# Side-chain replacements in a nanobody directed at a bacterial thioesterase family protein

The target is a bacterial thioesterase family protein.

Target sequence: MAKTLETFIQKRFSDVDPFQHVNNVSQQMYFDVGKMEYYEKILGDEVLLGDLRIVTVSTSTSYMDQIRLHDRVRVTTTCEKIGNKSLTLFQRLLAGDRVCSESRSVMVAFDFSRQQSMPVPDAWRERLLAD

Starting nanobody, numbered sequentially along the chain: EVQLVESGGGVVQPGGSLRLSCAASGFKLRYYAMSWVRQAPGKGPEWVSSIEQVRNIKLYADSVKGRFTISRDNSKNTLYLQMNSLRPEDTALYYCARDVGDDFEDSFDYSSQGTLVTVSS

Co-folded model of the target and the binder:
């Protein structure tokens, strides 16, 4: 079973809209923080810096509950699906026990030196599925 | 080299049971979704069952639910299909496939040659 990573979010005053709720753009930035930590801790730095990288090609988000400035917020990130050339990360944005938003991002394995997509390497599959 | 070698086919009476095996080499079965597909004489291929590697979710075609069970033994790198309460309409060539389908398309990148299952009185 794929590992779930928790990432705690430091909110900023500018993250809220005039109604004192965290806006959707800031929530996407929180999801991105979760993805970067997931790459660093689970997949390793080479997926960001090497010739064989991971790139996001689509994201779908459902905003289900509001987040206020003073809520303590975290992102959970897990791998939900692995295909031939792609994988799907599933993320939740939580305030305490409340699930505030859910996001699914499809990423593609990409050979940067050849500028084309590639099959997800077995080494990445091993890391994604490690306990 | 990726290879999938199936076994366990044969002739069985209606109501009988068979267990199909699919031994994988050249990759770790643990890291991929796997499917069983069957093809009856004169028909196109029909998806039977899948097991996916992330959450170990098992899926079945409606025609086999409650009768067939997919499983894998990662230590033996082998996929199984337990087929119970077999019916004449289950007669087909059965093969296993490595399932690399994604949100863009369904895809089997490697498959076995198939083993014949015949259910007849």
């Amino acid at each position: 079973m794929a590992k779930t990573l928790e990432t705690f979010i430091q909110k900023r005053f500018s993250d809220v809209d005039p109604f004192q709720h965290v806006n959707n753009v800031s929530q996407q930035m929180y999801f991105d923080v979760g993805k970067m930590e997931y790459y660093e801790k689970i997949l390793g730095d080479e997926v960001l810096l090497g010739d064989l990288r991971i790139v996001t090609v689509s994201t779908s988000t459902s905003y289900m509950d509001q987040i206020r400035l003073h809520d303590r917020v975290r992102v959970t990130t897990t791998c939900e699906k692995i295909g031939n050339k792609s994988l799907t990360l599933f993320q939740r944005l939580l305030a305490g026990d409340r699930v505030c938003s859910e996001s699914r991002s499809v990423m593609v394995a990409f050979d940067f030196s050849r500028q084309q997509s590639m099959p997800v390497p077995d080494a990445w599959r091993e890391r994604l599925l490690a306990d | 080299e990726v290879q999938l070698v199936e076994s366990g086919g044969g002739v069985v009476q209606p109501g009988g049971s068979l267990r199909l095996s699919c031994a994988a080499s050249g990759f770790k079965l643990r890291y991929y979704a796997m499917s069983w597909v069957r093809q009856a004489p004169g028909k196109g291929p029909e998806w039977v069952s899948s097991i996916e590697q992330v959450r170990n979710i098992k899926l079945y075609a409606d025609s086999v639910k409650g009768r067939f069970t997919i499983s894998r033994d990662n230590s033996k790198n082998t996929l199984y299909l337990q087929m119970n309460s077999l019916r004449p309409e289950d007669t087909a060539l059965y093969y296993c496939a490595r399932d690399v389908g994604d949100d863009f398309e369904d895809s089997f990148d490697y498959s076995s040659q198939g083993t014949l299952v015949t259910v007849s009185s």

All structures and binding outcomes described here are computational predictions rather than measurements.

## Round 1: Arg30→Asn and Arg55→Ser

In the starting nanobody, which serves as the first reference, Arg30 rests against target Leu129 and hydrogen-bonds to its backbone, while Arg55 only grazes target Glu80. Modeling suggests that Arg30→Asn with Arg55→Ser greatly loosens binding, and the pair is discarded. The variant has no reliable placement on the target. Two positive charges disappear together, so neither replacement can be blamed individually.

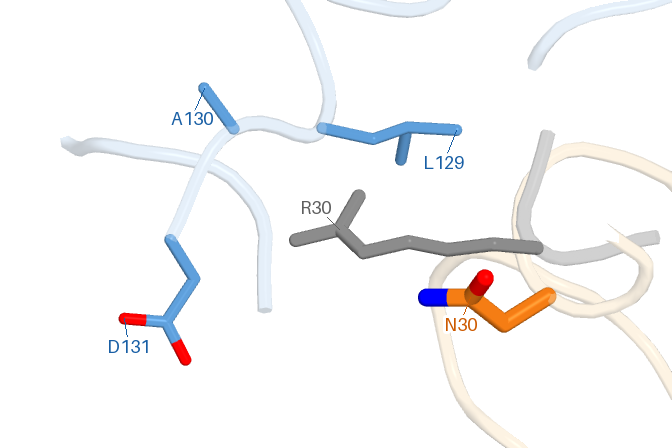
Arg30→Asn beside target Leu129, Ala130 and Asp131, with the old side chain in gray, the new one in orange and target residues in blue. In every panel, a dashed line is a polar contact in that particular model; some don't hold up in repeat predictions, and the text doesn't count them.

## Round 2: Arg30→Val and Phe104→Asn

Arg30→Val alters the same partner of target Leu129, and Phe104→Asn replaces a ring that lies against target Val106. The variant is predicted to bind far less tightly than the reference and is set aside. Its position on the target is unresolved. Valine lacks arginine's reach and charge, and asparagine is a poor partner for a nonpolar surface, so either could contribute.

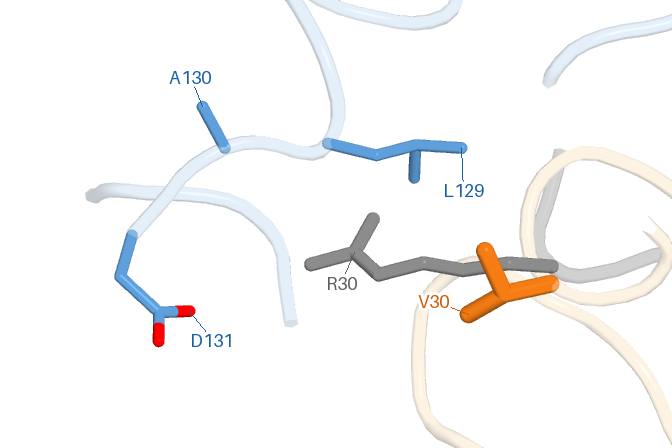
Arg30→Val near target Leu129, Ala130 and Asp131.

## Round 3: Lys28→Thr

Binder Lys28 makes no lasting contact with the target. Lys28→Thr is predicted to be roughly neutral for binding, and lysine stays. Threonine also fails to engage the target, which probably explains the tolerance, although elsewhere binder Phe104 gains a contact with target Ser86.

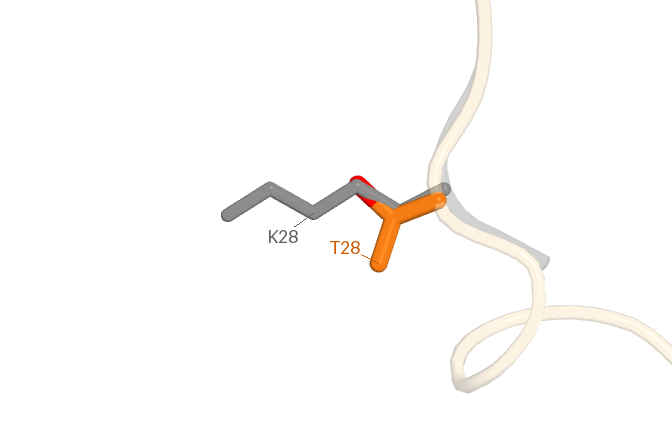
Lys28→Thr, with no target residue near enough to be drawn.

## Round 4: Phe104→Gly

Phe104→Gly removes the binder side chain that leans on target Val106. Against the reference, the variant approximately ties on predicted affinity and is not adopted.

Gly104 only brushes target Lys81, and binder Asp103 loses its salt bridge to that lysine. Binder Asp102, however, now meets target Gly83 and hydrogen-bonds to the backbone of target Asn84. The loop seems able to compensate for the missing ring, so loss of the ring alone is unlikely to explain round 2.

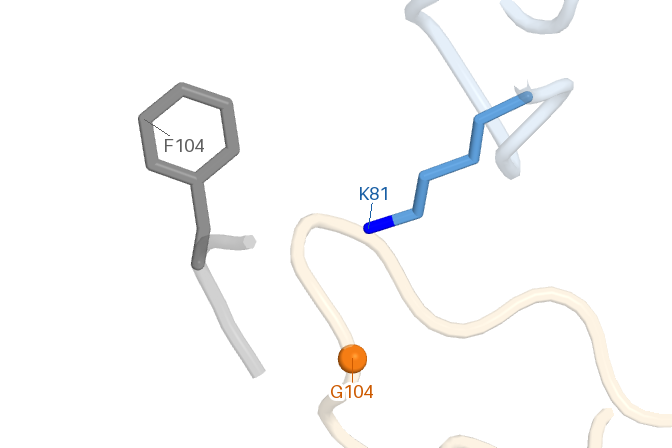
Phe104→Gly near target Lys81, with the old binder superimposed on the new pose.

## Round 5: Tyr31→Asn and Asp102→Ser

Binder Tyr31 lies against Arg125 and Glu126 on a target helix, and binder Asp102 hydrogen-bonds to Ser86 on a target strand. Together, Tyr31→Asn and Asp102→Ser sharply weaken predicted binding, so the reference stands. No dependable bound arrangement emerges. The smaller side chains may release the helix and the strand at once, though their effects cannot be separated.

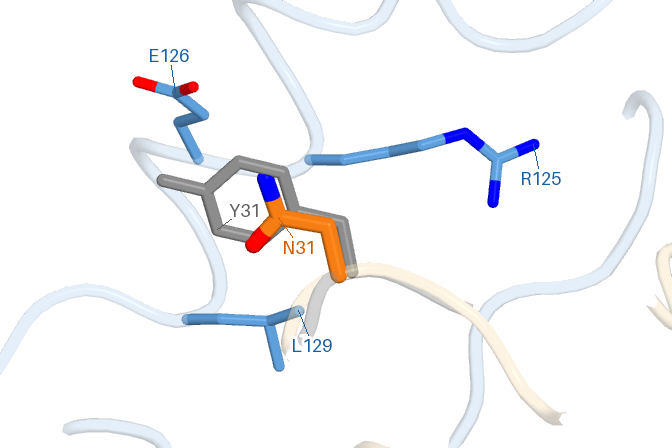
Tyr31→Asn beside target Arg125, Glu126 and Leu129.

## Round 6: Arg30→Trp and Gln53→Asn

Binder Arg30 and Gln53 both touch target Leu129. The calculation suggests that Arg30→Trp with Gln53→Asn loosens binding relative to the reference, and neither is kept. The new contacts are too uncertain to describe. A bulky indole may fit poorly where a flexible arginine lay, or the shorter amide may fall short of the leucine.

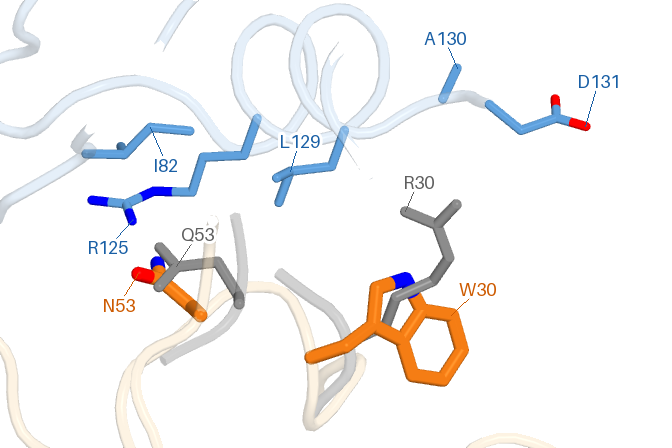
Arg30→Trp and Gln53→Asn with target Ile82, Arg125, Leu129, Ala130 and Asp131.

## Round 7: Arg55→Gly

Arg55→Gly removes a binder side chain that has only a glancing contact with target Glu80. The variant is expected to bind far less tightly than the reference, so arginine remains.

No trustworthy pose is found, and the faint original contact does not explain so large a loss. Longer-range attraction to the glutamate, or support for the binder's own loop, may be involved. Either would also fit round 1, in which serine occupies this position.

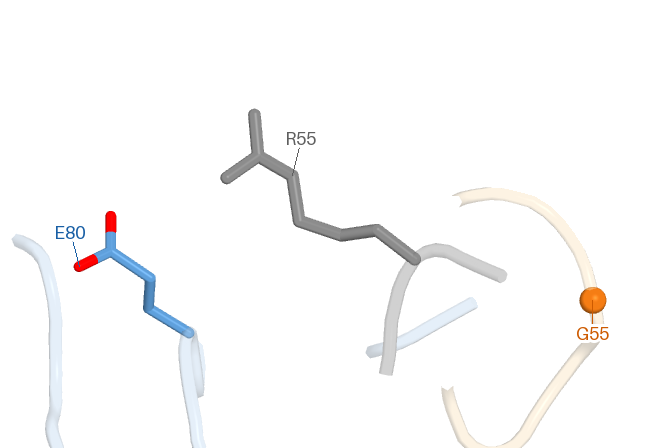
Arg55→Gly near target Glu80, with the variant superimposed on the earlier design's pose.

## Round 8: Val100→Gly

Binder Val100 sits against target Asn84, and their backbones share a hydrogen bond. Val100→Gly is computed to be about neutral for binding and is not carried forward.

Glycine scarcely reaches Asn84, and binder Tyr32 loses its packing against target Asp122. Meanwhile, binder Asp102 settles against target Asn84 and hydrogen-bonds to the backbones of that residue and Lys85. As in round 4, new contacts from the aspartate appear to offset the loss.

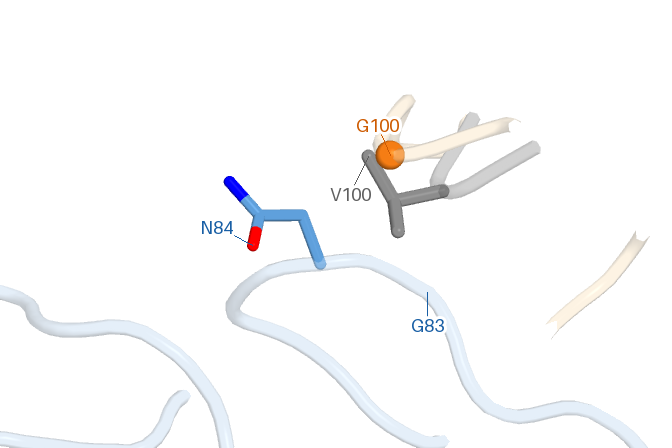
Val100→Gly beside target Gly83 and Asn84.

## Round 9: Tyr32→Glu and Val100→Tyr

Tyr32→Glu replaces a residue that hydrogen-bonds to target Asp122 and lies against both Asp122 and Arg125. Val100→Tyr enlarges the binder's partner for target Asn84. The variant loses heavily to the reference on predicted affinity and is dropped. It cannot be placed with confidence, but a carboxylate near Asp122 could be repelled, and the new tyrosine could crowd the target loop.

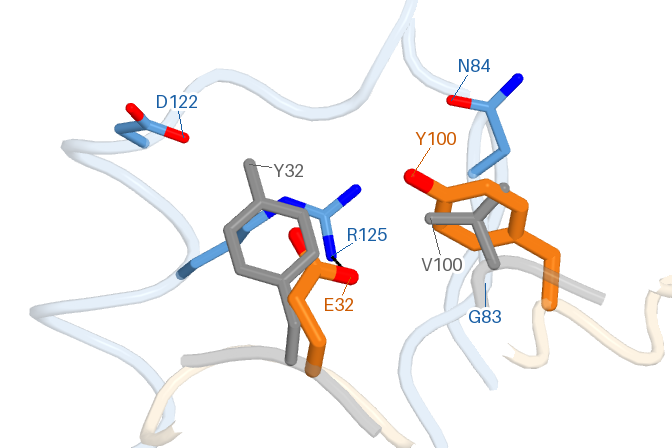
Tyr32→Glu and Val100→Tyr with target Gly83, Asn84, Asp122 and Arg125.

## Round 10: Asp102→Glu

Asp102→Glu lengthens the binder side chain that hydrogen-bonds to target Ser86. It leaves predicted binding essentially unchanged, and aspartate is retained. Glutamate preserves that bond and adds others to the backbones of target Asn84 and Lys85. The site apparently accepts a carboxylate at either length, with the added bonds perhaps balanced by the cost of ordering a longer side chain.

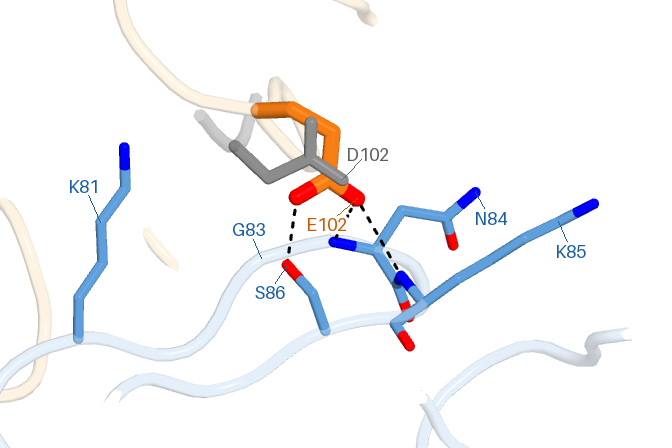
Asp102→Glu among target Lys81, Gly83, Asn84, Lys85 and Ser86.

## Round 11: Phe27→Leu and Tyr31→Ala

Binder Phe27 has no persistent target contact, whereas Tyr31 covers target Arg125 and Glu126. Modeling indicates that Phe27→Leu with Tyr31→Ala loosens binding, leaving the reference in place. The bound geometry is uncertain. Alanine probably covers too little of the helix, although replacing Phe27 might also reshape the binder loop from within.

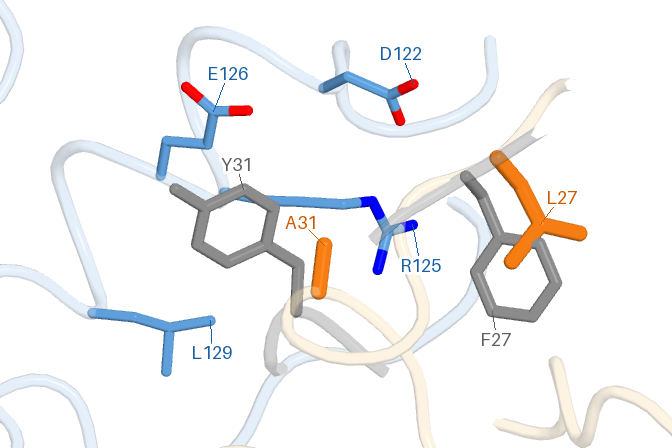
Phe27→Leu and Tyr31→Ala with target Asp122, Arg125, Glu126 and Leu129.

## Round 12: Gln53→Tyr and Asp102→Val

Gln53→Tyr enlarges a residue touching target Leu129, and Asp102→Val replaces the hydrogen-bond partner of target Ser86. The variant is computed to bind much less tightly than the reference and is rejected. No convincing complex is obtained. Valine's side chain cannot accept a hydrogen bond, and tyrosine may be too large for position 53, so both are plausible causes.

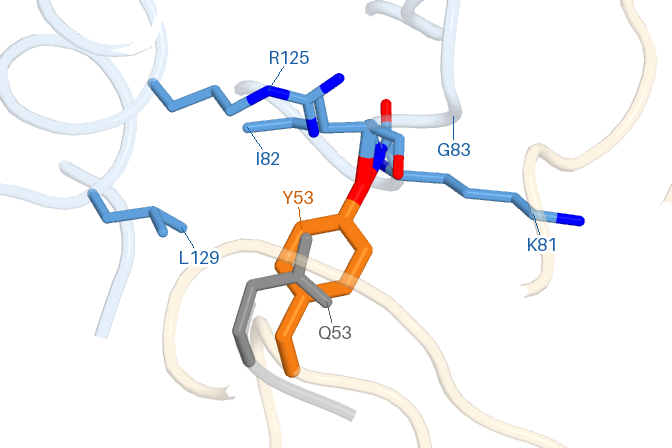
Gln53→Tyr among target Lys81, Ile82, Gly83, Arg125 and Leu129.

## Round 13: Arg30→His and Asp102→Gln

Binder Arg30 and Asp102 hydrogen-bond to the target's Leu129 backbone and Ser86, respectively. Arg30→His with Asp102→Gln is predicted to be strongly unfavorable for binding, and the reference is kept. The variant has no well-defined pose. Glutamine can still form hydrogen bonds, so the contrast with the tolerated glutamate hints that charge matters at position 102, but the histidine could equally be responsible.

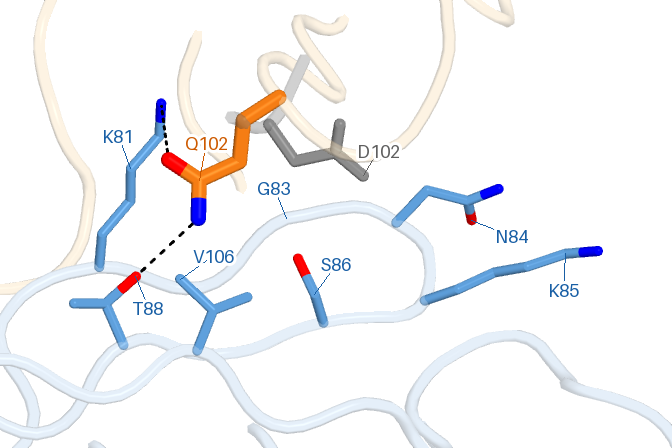
Asp102→Gln with nearby target residues, including Lys81, Asn84, Lys85 and Ser86.

## Round 14: Tyr31→Lys and Tyr32→Gln

Tyr31→Lys and Tyr32→Gln replace the neighboring rings that together cover target Asp122, Arg125 and Glu126. Against the reference, the variant loses by a wide margin on computed affinity and is discarded. Its contacts cannot be assigned reliably. Flexible polar side chains presumably pack less well on the helix, and lysine may also be repelled by Arg125.

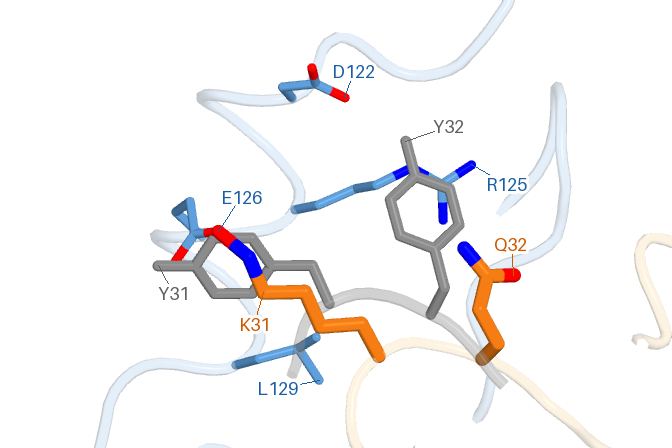
Tyr31→Lys and Tyr32→Gln facing target Asp122, Arg125, Glu126 and Leu129.

## Round 15: Tyr31→Leu

Tyr31→Leu exchanges the ring lying on target Arg125 and Glu126 for a branched aliphatic side chain. It greatly strengthens predicted binding, and the variant becomes the reference.

Leu31 keeps both contacts and also reaches target Asp122. Binder Lys28 and Arg30 now form salt bridges with target Glu126, with Lys28 also packing against it, while Arg30 gives up its hold on target Leu129. A compact hydrophobic residue probably fits the helix more closely and lets these basic neighbors reach the glutamate. Asparagine, alanine and lysine lack that combination of size and nonpolar character, although each is tested only alongside another replacement.

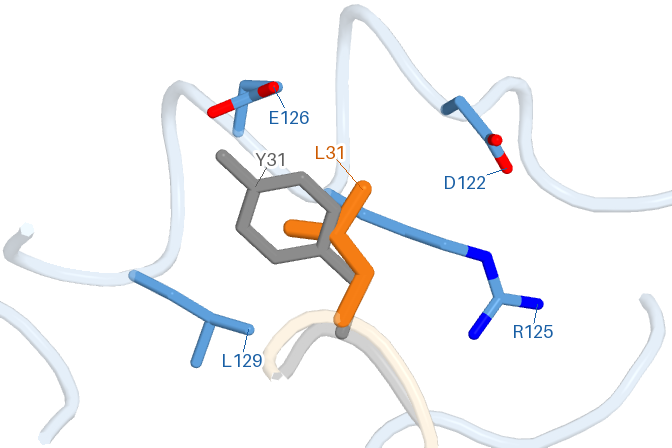
Tyr31→Leu facing target Asp122, Arg125, Glu126 and Leu129.

## Round 16: Val100→Ala and Gly101→Pro

In the Leu31 reference, binder Val100 contacts target Asn84 through packing and a backbone hydrogen bond, and Gly101 skims target Lys81 and Gly83. The modeled complex suggests that Val100→Ala with Gly101→Pro tightens binding, and both are carried forward.

Neither new residue holds a steady contact with the target. Instead, binder Gln53 hydrogen-bonds to the backbone of target Ile82, binder Asp99 meets target Asn84, and binder Asp102 trades its bond to target Ser86 for a salt bridge with target Lys81. Binder Lys28 loses its packing against target Glu126 but keeps the salt bridge, and binder Val54 loses a backbone hydrogen bond to target Ala2. Proline may restrict the loop to a shape that presents its neighbors better, but its contribution cannot be separated from that of alanine.

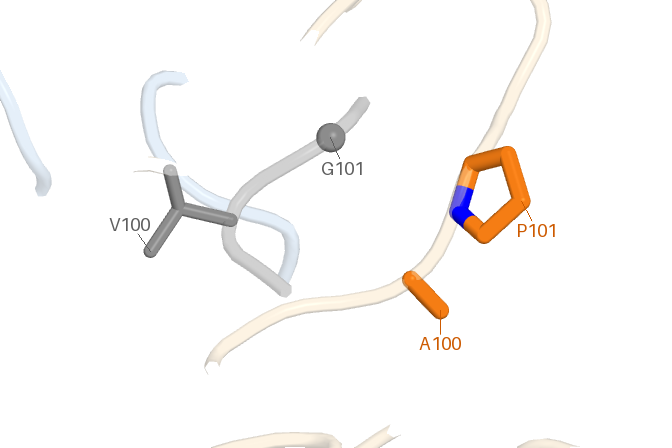
Val100→Ala and Gly101→Pro, with the old binder superimposed on the new pose and no target residue near enough to be drawn.

## The design with Tyr31→Leu, Val100→Ala and Gly101→Pro

The best design overall carries these three replacements and is predicted to bind far more tightly than the starting nanobody, although confidence in its modeled interface is only moderate.

Final sequence: EVQLVESGGGVVQPGGSLRLSCAASGFKLRLYAMSWVRQAPGKGPEWVSSIEQVRNIKLYADSVKGRFTISRDNSKNTLYLQMNSLRPEDTALYYCARDAPDDFEDSFDYSSQGTLVTVSS

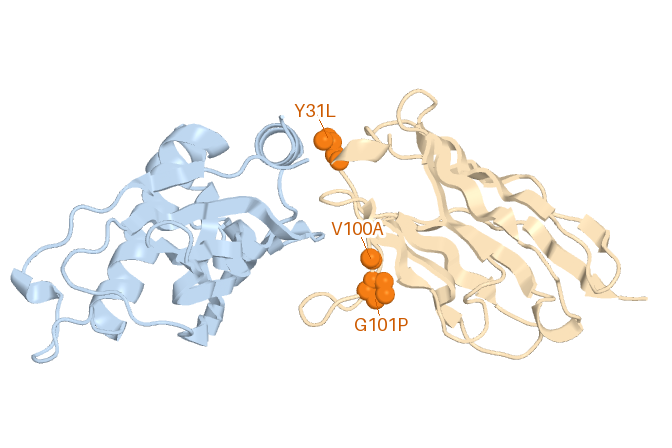
The whole final complex, with the target in pale blue, the binder in pale orange and side chains that differ from the start as orange spheres.

## What the predictions favor against this target

At the target helix spanning Asp122 to Leu129, the predictions favor compact hydrophobic packing flanked by polar contacts. Leucine at binder position 31 is the only replacement that improves predicted binding on its own. Beside it, binder Tyr32 supplies a ring and a hydrogen bond to target Asp122, and basic residues at positions 28 and 30 pair with target Glu126.

Along target Glu80 to Ser86, the favored design combines packing from binder Val54 with a hydrogen-bonding amide at position 53 and an acidic loop containing Ala100 and Pro101. In that loop, Asp99 touches target Asn84, Asp102 pairs with target Lys81, and Glu105, which is never varied, hydrogen-bonds to the target backbone from Asn84 to Ser86. The side chains at binder positions 100 and 104 are individually dispensable in the starting design.

The predictions also favor keeping binder Arg55, despite its slight contact. With less certainty, because the evidence comes from paired replacements, they argue against removing Arg30, placing very small or strongly polar residues at position 31, losing the ring at position 32, altering Gln53 or neutralizing position 102.